# Mutating a minibinder against a Pediococcus HNH protein

The target is an HNH endonuclease signature motif containing protein from Pediococcus pentosaceus.

Target sequence: MLIIENSNELKQIEIKGEKSDLFIDNKGQLYRRYPNEFKSLKPTYRKYVEYKTTFHGKYIHFLGHRLVAEYFVDGRTKEKNVVHHVDRNTHNNDYRNLRWVSQRENVRESYTAELGPVRNFITLKLYENGEYVDTFKSISSASDYVSSHGGSKTGFIRNKKTGNFTMVKCEETTENIAS

Starting binder: MSELDKIIDRLFKEGNENYQKALDVYYKYGQGVSDEQFVEYLKYAEKAEENFEKIKEIYKKYFQ

Predicted structure:
Amino acid sequence: MLIIENSNELKQIEIKGEKSDLFIDNKGQLYRRYPNEFKSLKPTYRKYVEYKTTFHGKYIHFLGHRLVAEYFVDGRTKEKNVVHHVDRNTHNNDYRNLRWVSQRENVRESYTAELGPVRNFITLKLYENGEYVDTFKSISSASDYVSSHGGSKTGFIRNKKTGNFTMVKCEETTENIAS
Amino acid sequence: MSELDKIIDRLFKEGNENYQKALDVYYKYGQGVSDEQFVEYLKYAEKAEENFEKIKEIYKKYFQ
Repeated sequence: MLIIENSNELKQIEIKGEKSDLFIDNKGQLYRRYPNEFKSLKPTYRKYVEYKTTFHGKYIHFLGHRLVAEYFVDGRTKEKNVVHHVDRNTHNNDYRNLRWVSQRENVRESYTAELGPVRNFITLKLYENGEYVDTFKSISSASDYVSSHGGSKTGFIRNKKTGNFTMVKCEETTENIAS
Repeated sequence: MSELDKIIDRLFKEGNENYQKALDVYYKYGQGVSDEQFVEYLKYAEKAEENFEKIKEIYKKYFQ
């Protein structure tokens, strides 16, 4: 009988299609299986949690968050191939803290964290000659776009329109999805 | 499409190309990567991150 010190779910890692003696748990701990026990391997904490160990006498590396996400997290697609840490602690590889996201989503989440809490719940859809141009999170950023494209910044801020540009306020639902 | 959107799209495209190269190196032999491949993975991942940082600077300047 194999003895495991925790009750986390374990999955066997396949290397080049071969079942290995390495196992990953749903909280990001790597184990090596021996006849009578599993032994935990010590990670290295850099920006991400890393493991270095051996397989068939050669050194191999793993990124802990990618191992956990591949074995325990649904939703990977060609577009959603980045692993995001929901609590933004890149050392917390609990599978419930991980999501498969697109690069656009990942960059948006990182940018939002750098700004701190959301400053308002209003988004601004900009139109040029009735055609949708873009969605902005502030009048300031929308007005910067207008001024860089030949419109009056002051007129736009004051009147919510200038020349060919019109802005429509929308209530924010707190979704931060890139374009 | 705004000129800003075109710049952002190009930065994402180039960043994603490098990120895909990083993943191709990382997964060349399935799970686990050699020391040399891990260094190469990091090289491409860092190049991709440079583009994503530029995108965040654009967001900061124009999408406050």

All structures and binding effects here are computed predictions, not measurements.

## Y26L + Q31D

Q: The starting binder is the first template. Its Y26 packs on target L63 and hydrogen-bonds to that backbone, while its loop residue Q31 touches target I13 and hydrogen-bonds to E70. How does Y26L + Q31D fare?

A: Predicted binding is much weaker, and no reliable pose emerges. Leucine lacks tyrosine's hydroxyl, and aspartate may repel target E70, but their effects cannot be separated.

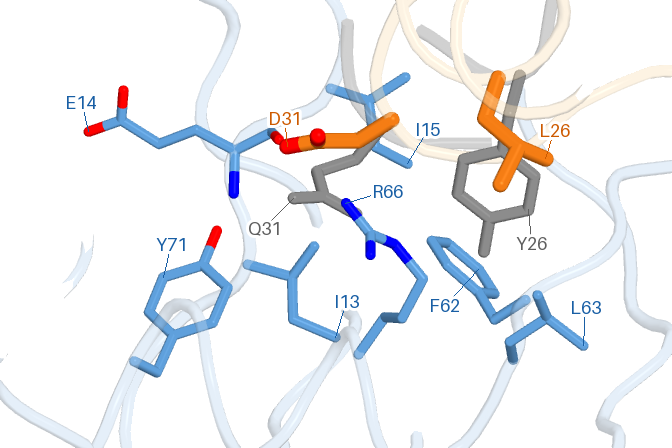
Y26L + Q31D near target I13, F62 and L63, with old side chains gray, new ones orange and target residues blue. The close-ups each come from a single predicted structure, whose polar contacts are dashed; the text follows the consensus of the predictions, so the two can differ.

## Y27R + K60R

Q: Binder Y27 packs against and hydrogen-bonds to target R66 and E70; binder K60 only grazes Y111 and E114. What if both become arginine?

A: The pair is predicted to impair binding severely. R60 gains a salt bridge to target E114, but R27 merely brushes N81, the pose shifts, and binder Y19 and Y26 lose hydrogen bonds. Y27 probably anchors this region.

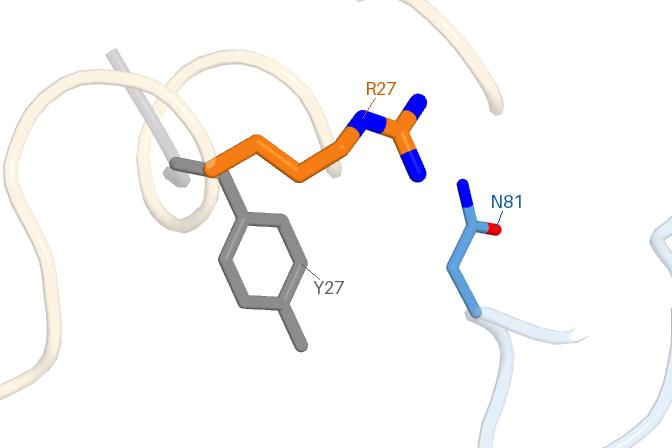
Y27R near target N81, with the old binder superimposed.

## F12L + F52Y

Q: Binder F12 rests on target R104 and V107, and F52 on Q103 and V107. What does F12L + F52Y do?

A: Predicted binding is greatly reduced. Y52 adds a hydrogen bond to target Q103, but L12 loses V107 and binder K56 slips off Y111. Lost packing may outweigh the polar gain.

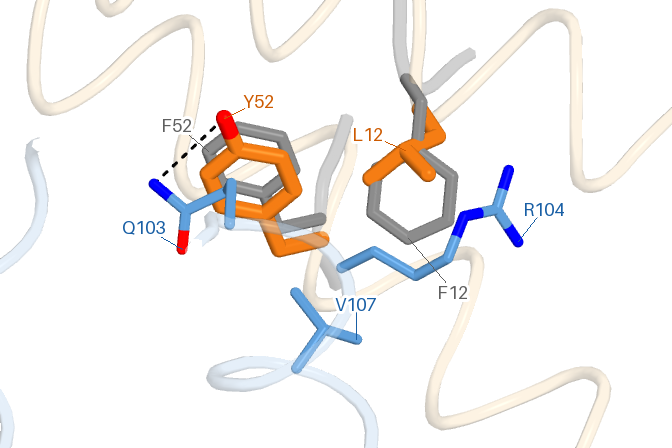
F12L + F52Y beside target Q103, R104 and V107.

## Y26H + Y29R

Q: Binder Y26 engages target L63, and Y29 in the loop lies against target K16. What follows from Y26H + Y29R?

A: The mutant is computed to be highly unfavorable, with no dependable pose. Histidine may be too short to reach the target backbone, and arginine may repel K16.

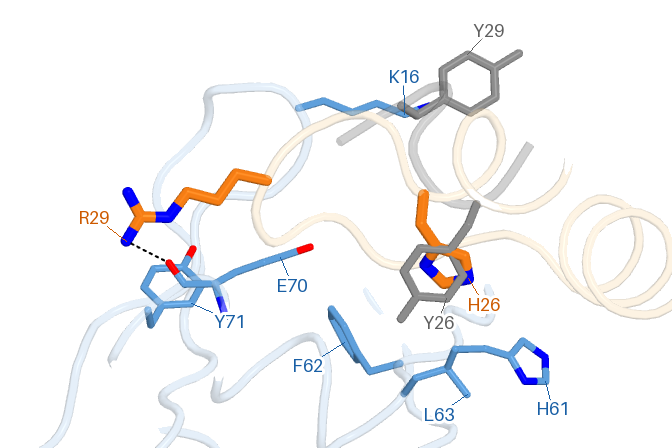
Y26H + Y29R near target K16, F62 and L63.

## F12H + Y59L

Q: Binder F12 covers target R104 and V107; Y59 packs on Y111 and hydrogen-bonds to it through the binder backbone. How does F12H + Y59L compare?

A: Predicted binding is weaker. In a different pose, H12 meets target V107 and Y111, and L59 meets L115 and V118. The original rings may help position the helices.

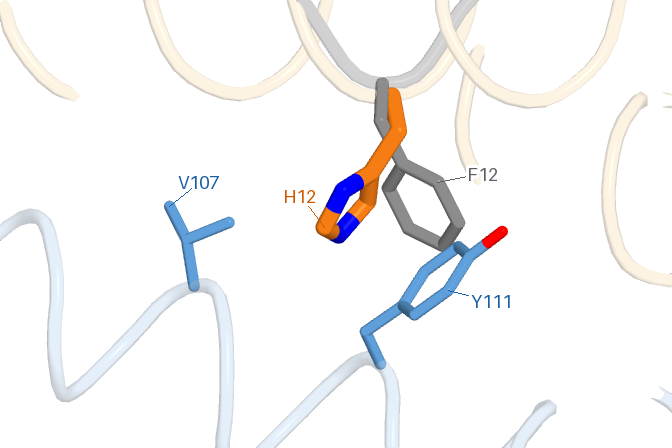
F12H near target V107 and Y111, with the old binder superimposed.

## D35N + I55Q

Q: Binder D35 forms a salt bridge with target K52 and a hydrogen bond with H61, while I55 skims V107. What happens with D35N + I55Q?

A: Predicted binding is essentially unchanged, so the template stays. N35 keeps the hydrogen bond and Q55 still skims V107. The pose shifts, and salt bridges to target K52 and R104 (from binder D9) disappear, suggesting neither is essential.

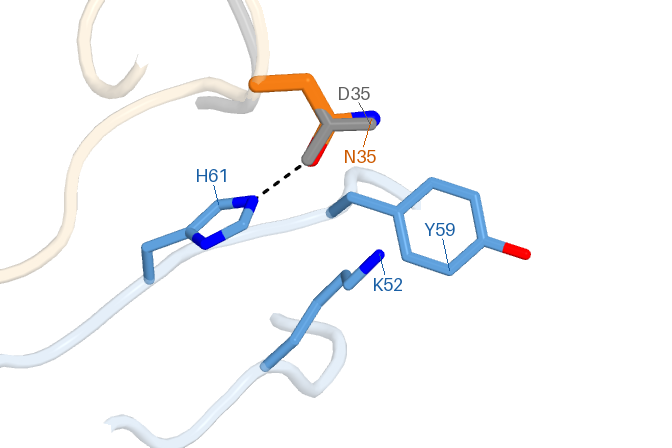
D35N beside target K52, Y59 and H61.

## Q31L + F63Y

Q: Binder Q31 contacts target I13 and E70, and the backbone of F63 hydrogen-bonds to Y111. What is the effect of Q31L + F63Y?

A: Predicted binding is stronger, and this mutant becomes the template. L31 packs on target Y71, while Y63 makes no lasting contact. Nonpolar packing at 31 is a plausible cause, though neither mutation is tested alone.

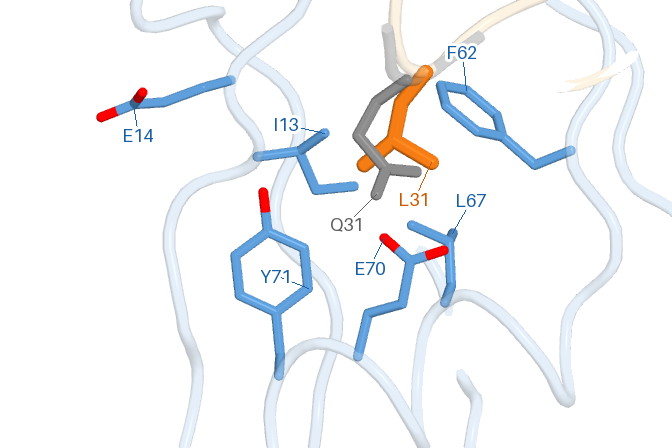
Q31L among target F62, L67, E70 and Y71, with the old binder superimposed.

## L31M + Y41I

Q: Binder L31 sits against target Y71, and Y41 against L63. How does L31M + Y41I perform?

A: It is predicted to impair binding. M31 reaches target F62, L67, E70 and Y71, but I41 loses L63 and binder V33 stops packing on H61. Those losses may outweigh methionine's wider reach.

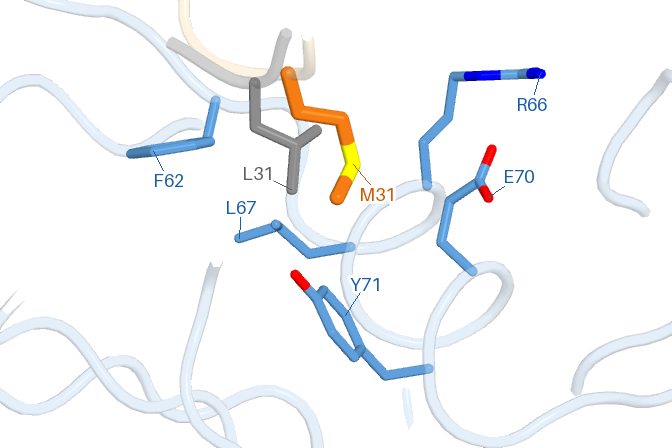
L31M among target F62, L67, E70 and Y71, with the old binder superimposed.

## K47I

Q: Binder K47, in the second helix, has no persistent target contact. What does isoleucine do there?

A: Predicted binding stays about level, and the mutation is not kept. I47 also stays clear of the target, which likely explains this.

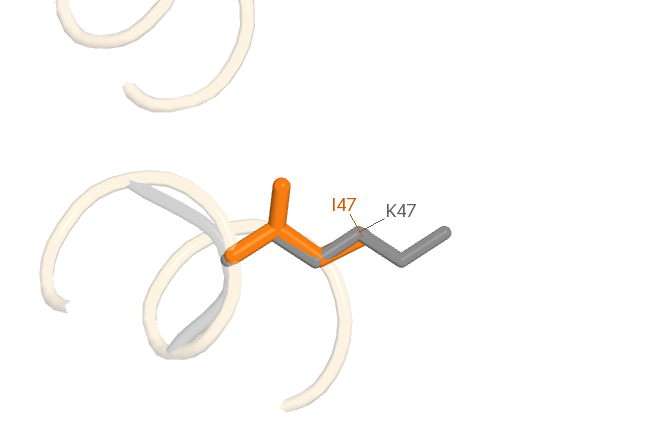
K47I, with the old binder superimposed and no target residue nearby.

## Y27V + L31D

Q: Binder Y27 holds target R66 and E70, and L31 touches Y71. What comes of Y27V + L31D?

A: Predicted binding is far weaker. The pose shifts, both new residues settle against target K16, and binder Y26 loses L63. Valine cannot supply tyrosine's hydrogen bonds, and aspartate probably suits the nonpolar patch poorly.

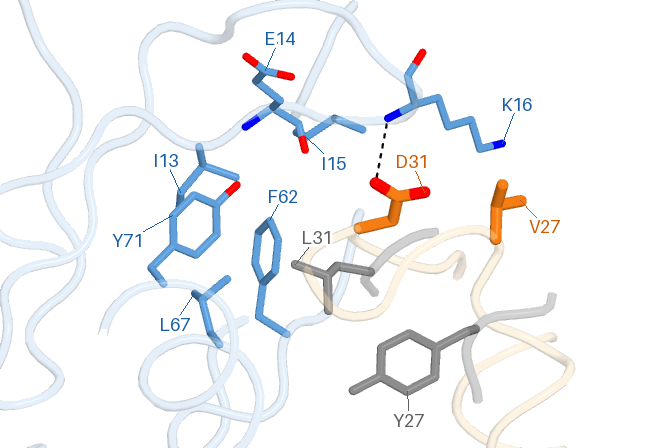
Y27V + L31D near target K16, F62, L67 and Y71.

## I55A

Q: Binder I55 makes only glancing contact with target V107. What if it becomes alanine?

A: The mutation is computed to be unfavorable. A55 has no stable contact, and the pose differs. So light a contact hardly explains this; a larger side chain may support neighboring binder residues.

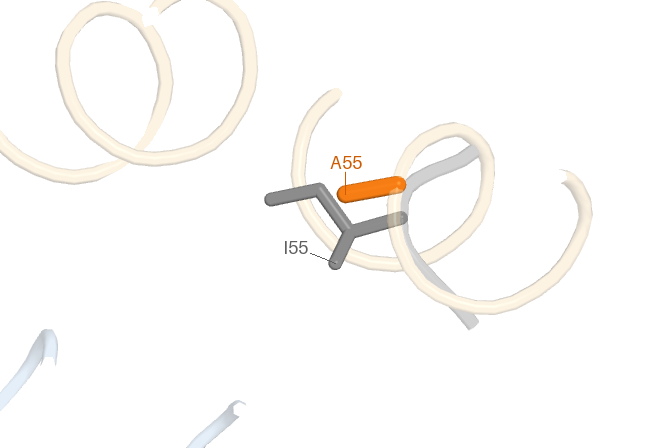
I55A, with the old binder superimposed and no target residue nearby.

## D35K + K47T

Q: Binder D35 pairs with target K52 and H61, while binder K47 has no regular partner. How does D35K + K47T fare?

A: Predicted binding barely changes, and the template remains. K35 packs on target Y59 instead, and T47 stays unengaged. Tolerance of a reversed charge again suggests that the K52 salt bridge contributes little.

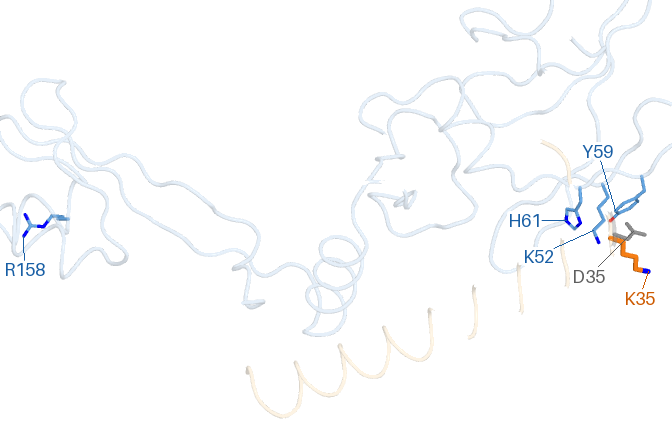
D35K near target K52, Y59, H61 and R158.

## F12L

Q: Binder F12 spans target R104 and V107. What does leucine do on its own?

A: Predicted binding is reduced. L12 touches target Q103 and R104 but misses V107, which the larger ring apparently covers better. The steeper drop with F12L + F52Y hints that F52Y also costs something, although the templates differ.

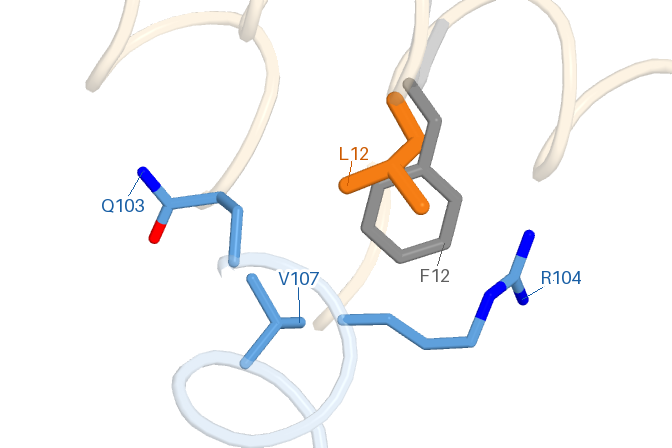
F12L beside target Q103, R104 and V107.

## E46S

Q: Binder E46, in the second helix, has no consistent target contact. What is the effect of serine?

A: The mutation is computed to be roughly neutral and is not retained. S46 likewise has no partner, so this position probably matters little.

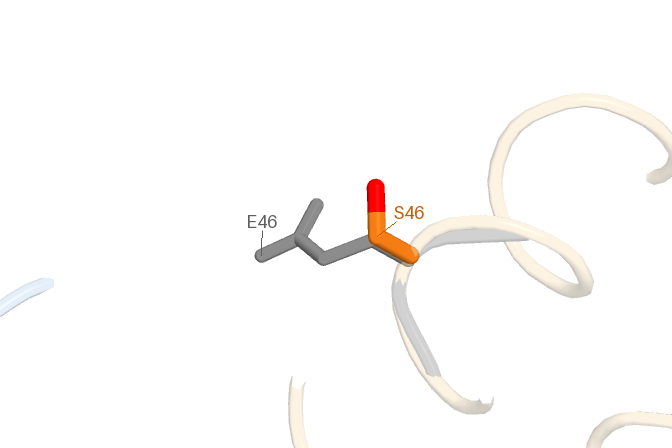
E46S, with the old binder superimposed and no target residue nearby.

## E57K

Q: Binder E57 also lacks a steady partner. What happens when its charge is reversed?

A: Predicted binding is much the same, leaving the template in place. K57 stays off the target, and a new contact between binder L31 and target L67 brings no evident benefit.

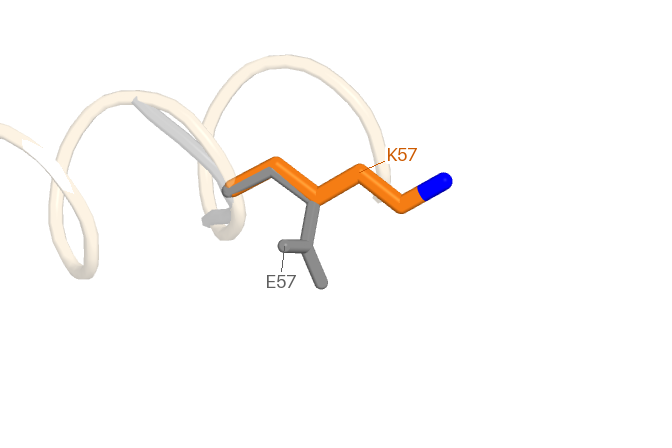
E57K, with the old binder superimposed and no target residue nearby.

## V33P

Q: In the binder's loop, V33 packs on target H61, and their backbones share a hydrogen bond. What does proline do there?

A: V33P is predicted to improve binding and is carried forward. The backbone bond persists, the packing on H61 goes, and binder L31 gains packing on target F62 and L67, as does D35 on K52. Proline may stiffen the loop in a shape that seats these neighbors.

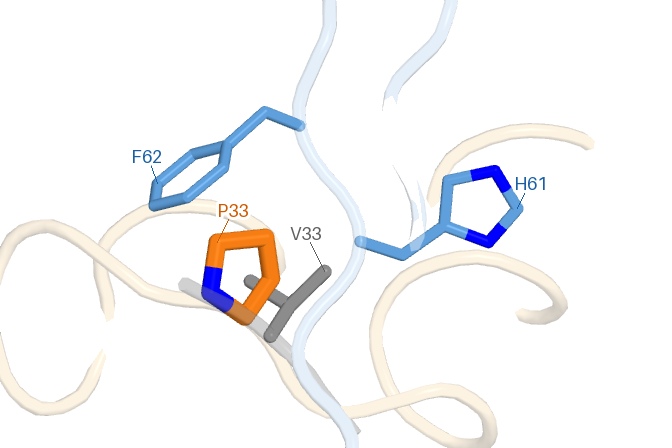
V33P beside target H61 and F62, with the old binder superimposed.

## The resulting design

The best design carries Q31L + V33P + F63Y. Its modelled interface is confident, and its predicted binding is stronger than the starting binder's.

Final binder: MSELDKIIDRLFKEGNENYQKALDVYYKYGLGPSDEQFVEYLKYAEKAEENFEKIKEIYKKYYQ

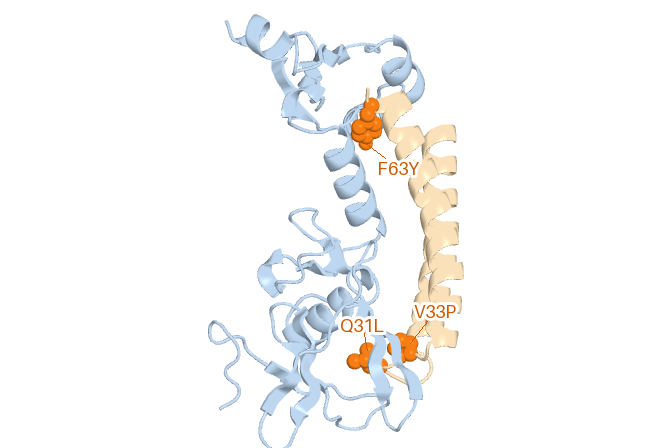
The final complex, with the target pale blue, the binder pale orange and the mutated side chains as orange spheres.

## What this target wants

Along the target's Q103–Y111 helix, the predictions favor phenylalanine at binder 12, a side chain larger than alanine at 55, and retention of F52, K56 and Y59. Around target L63, R66 and E70, they favor binder tyrosines at 26 and 27, which combine packing with hydrogen bonds, and at 41, though these are only ever changed in paired mutations. In the binder's loop, they favor leucine at 31 against target F62 and L67, and proline at 33 beside H61.

Binder positions 35, 46, 47 and 57 appear tolerant. The predictions argue against replacing the interface aromatics, placing aspartate at 31, or trading established packing for an extra polar contact.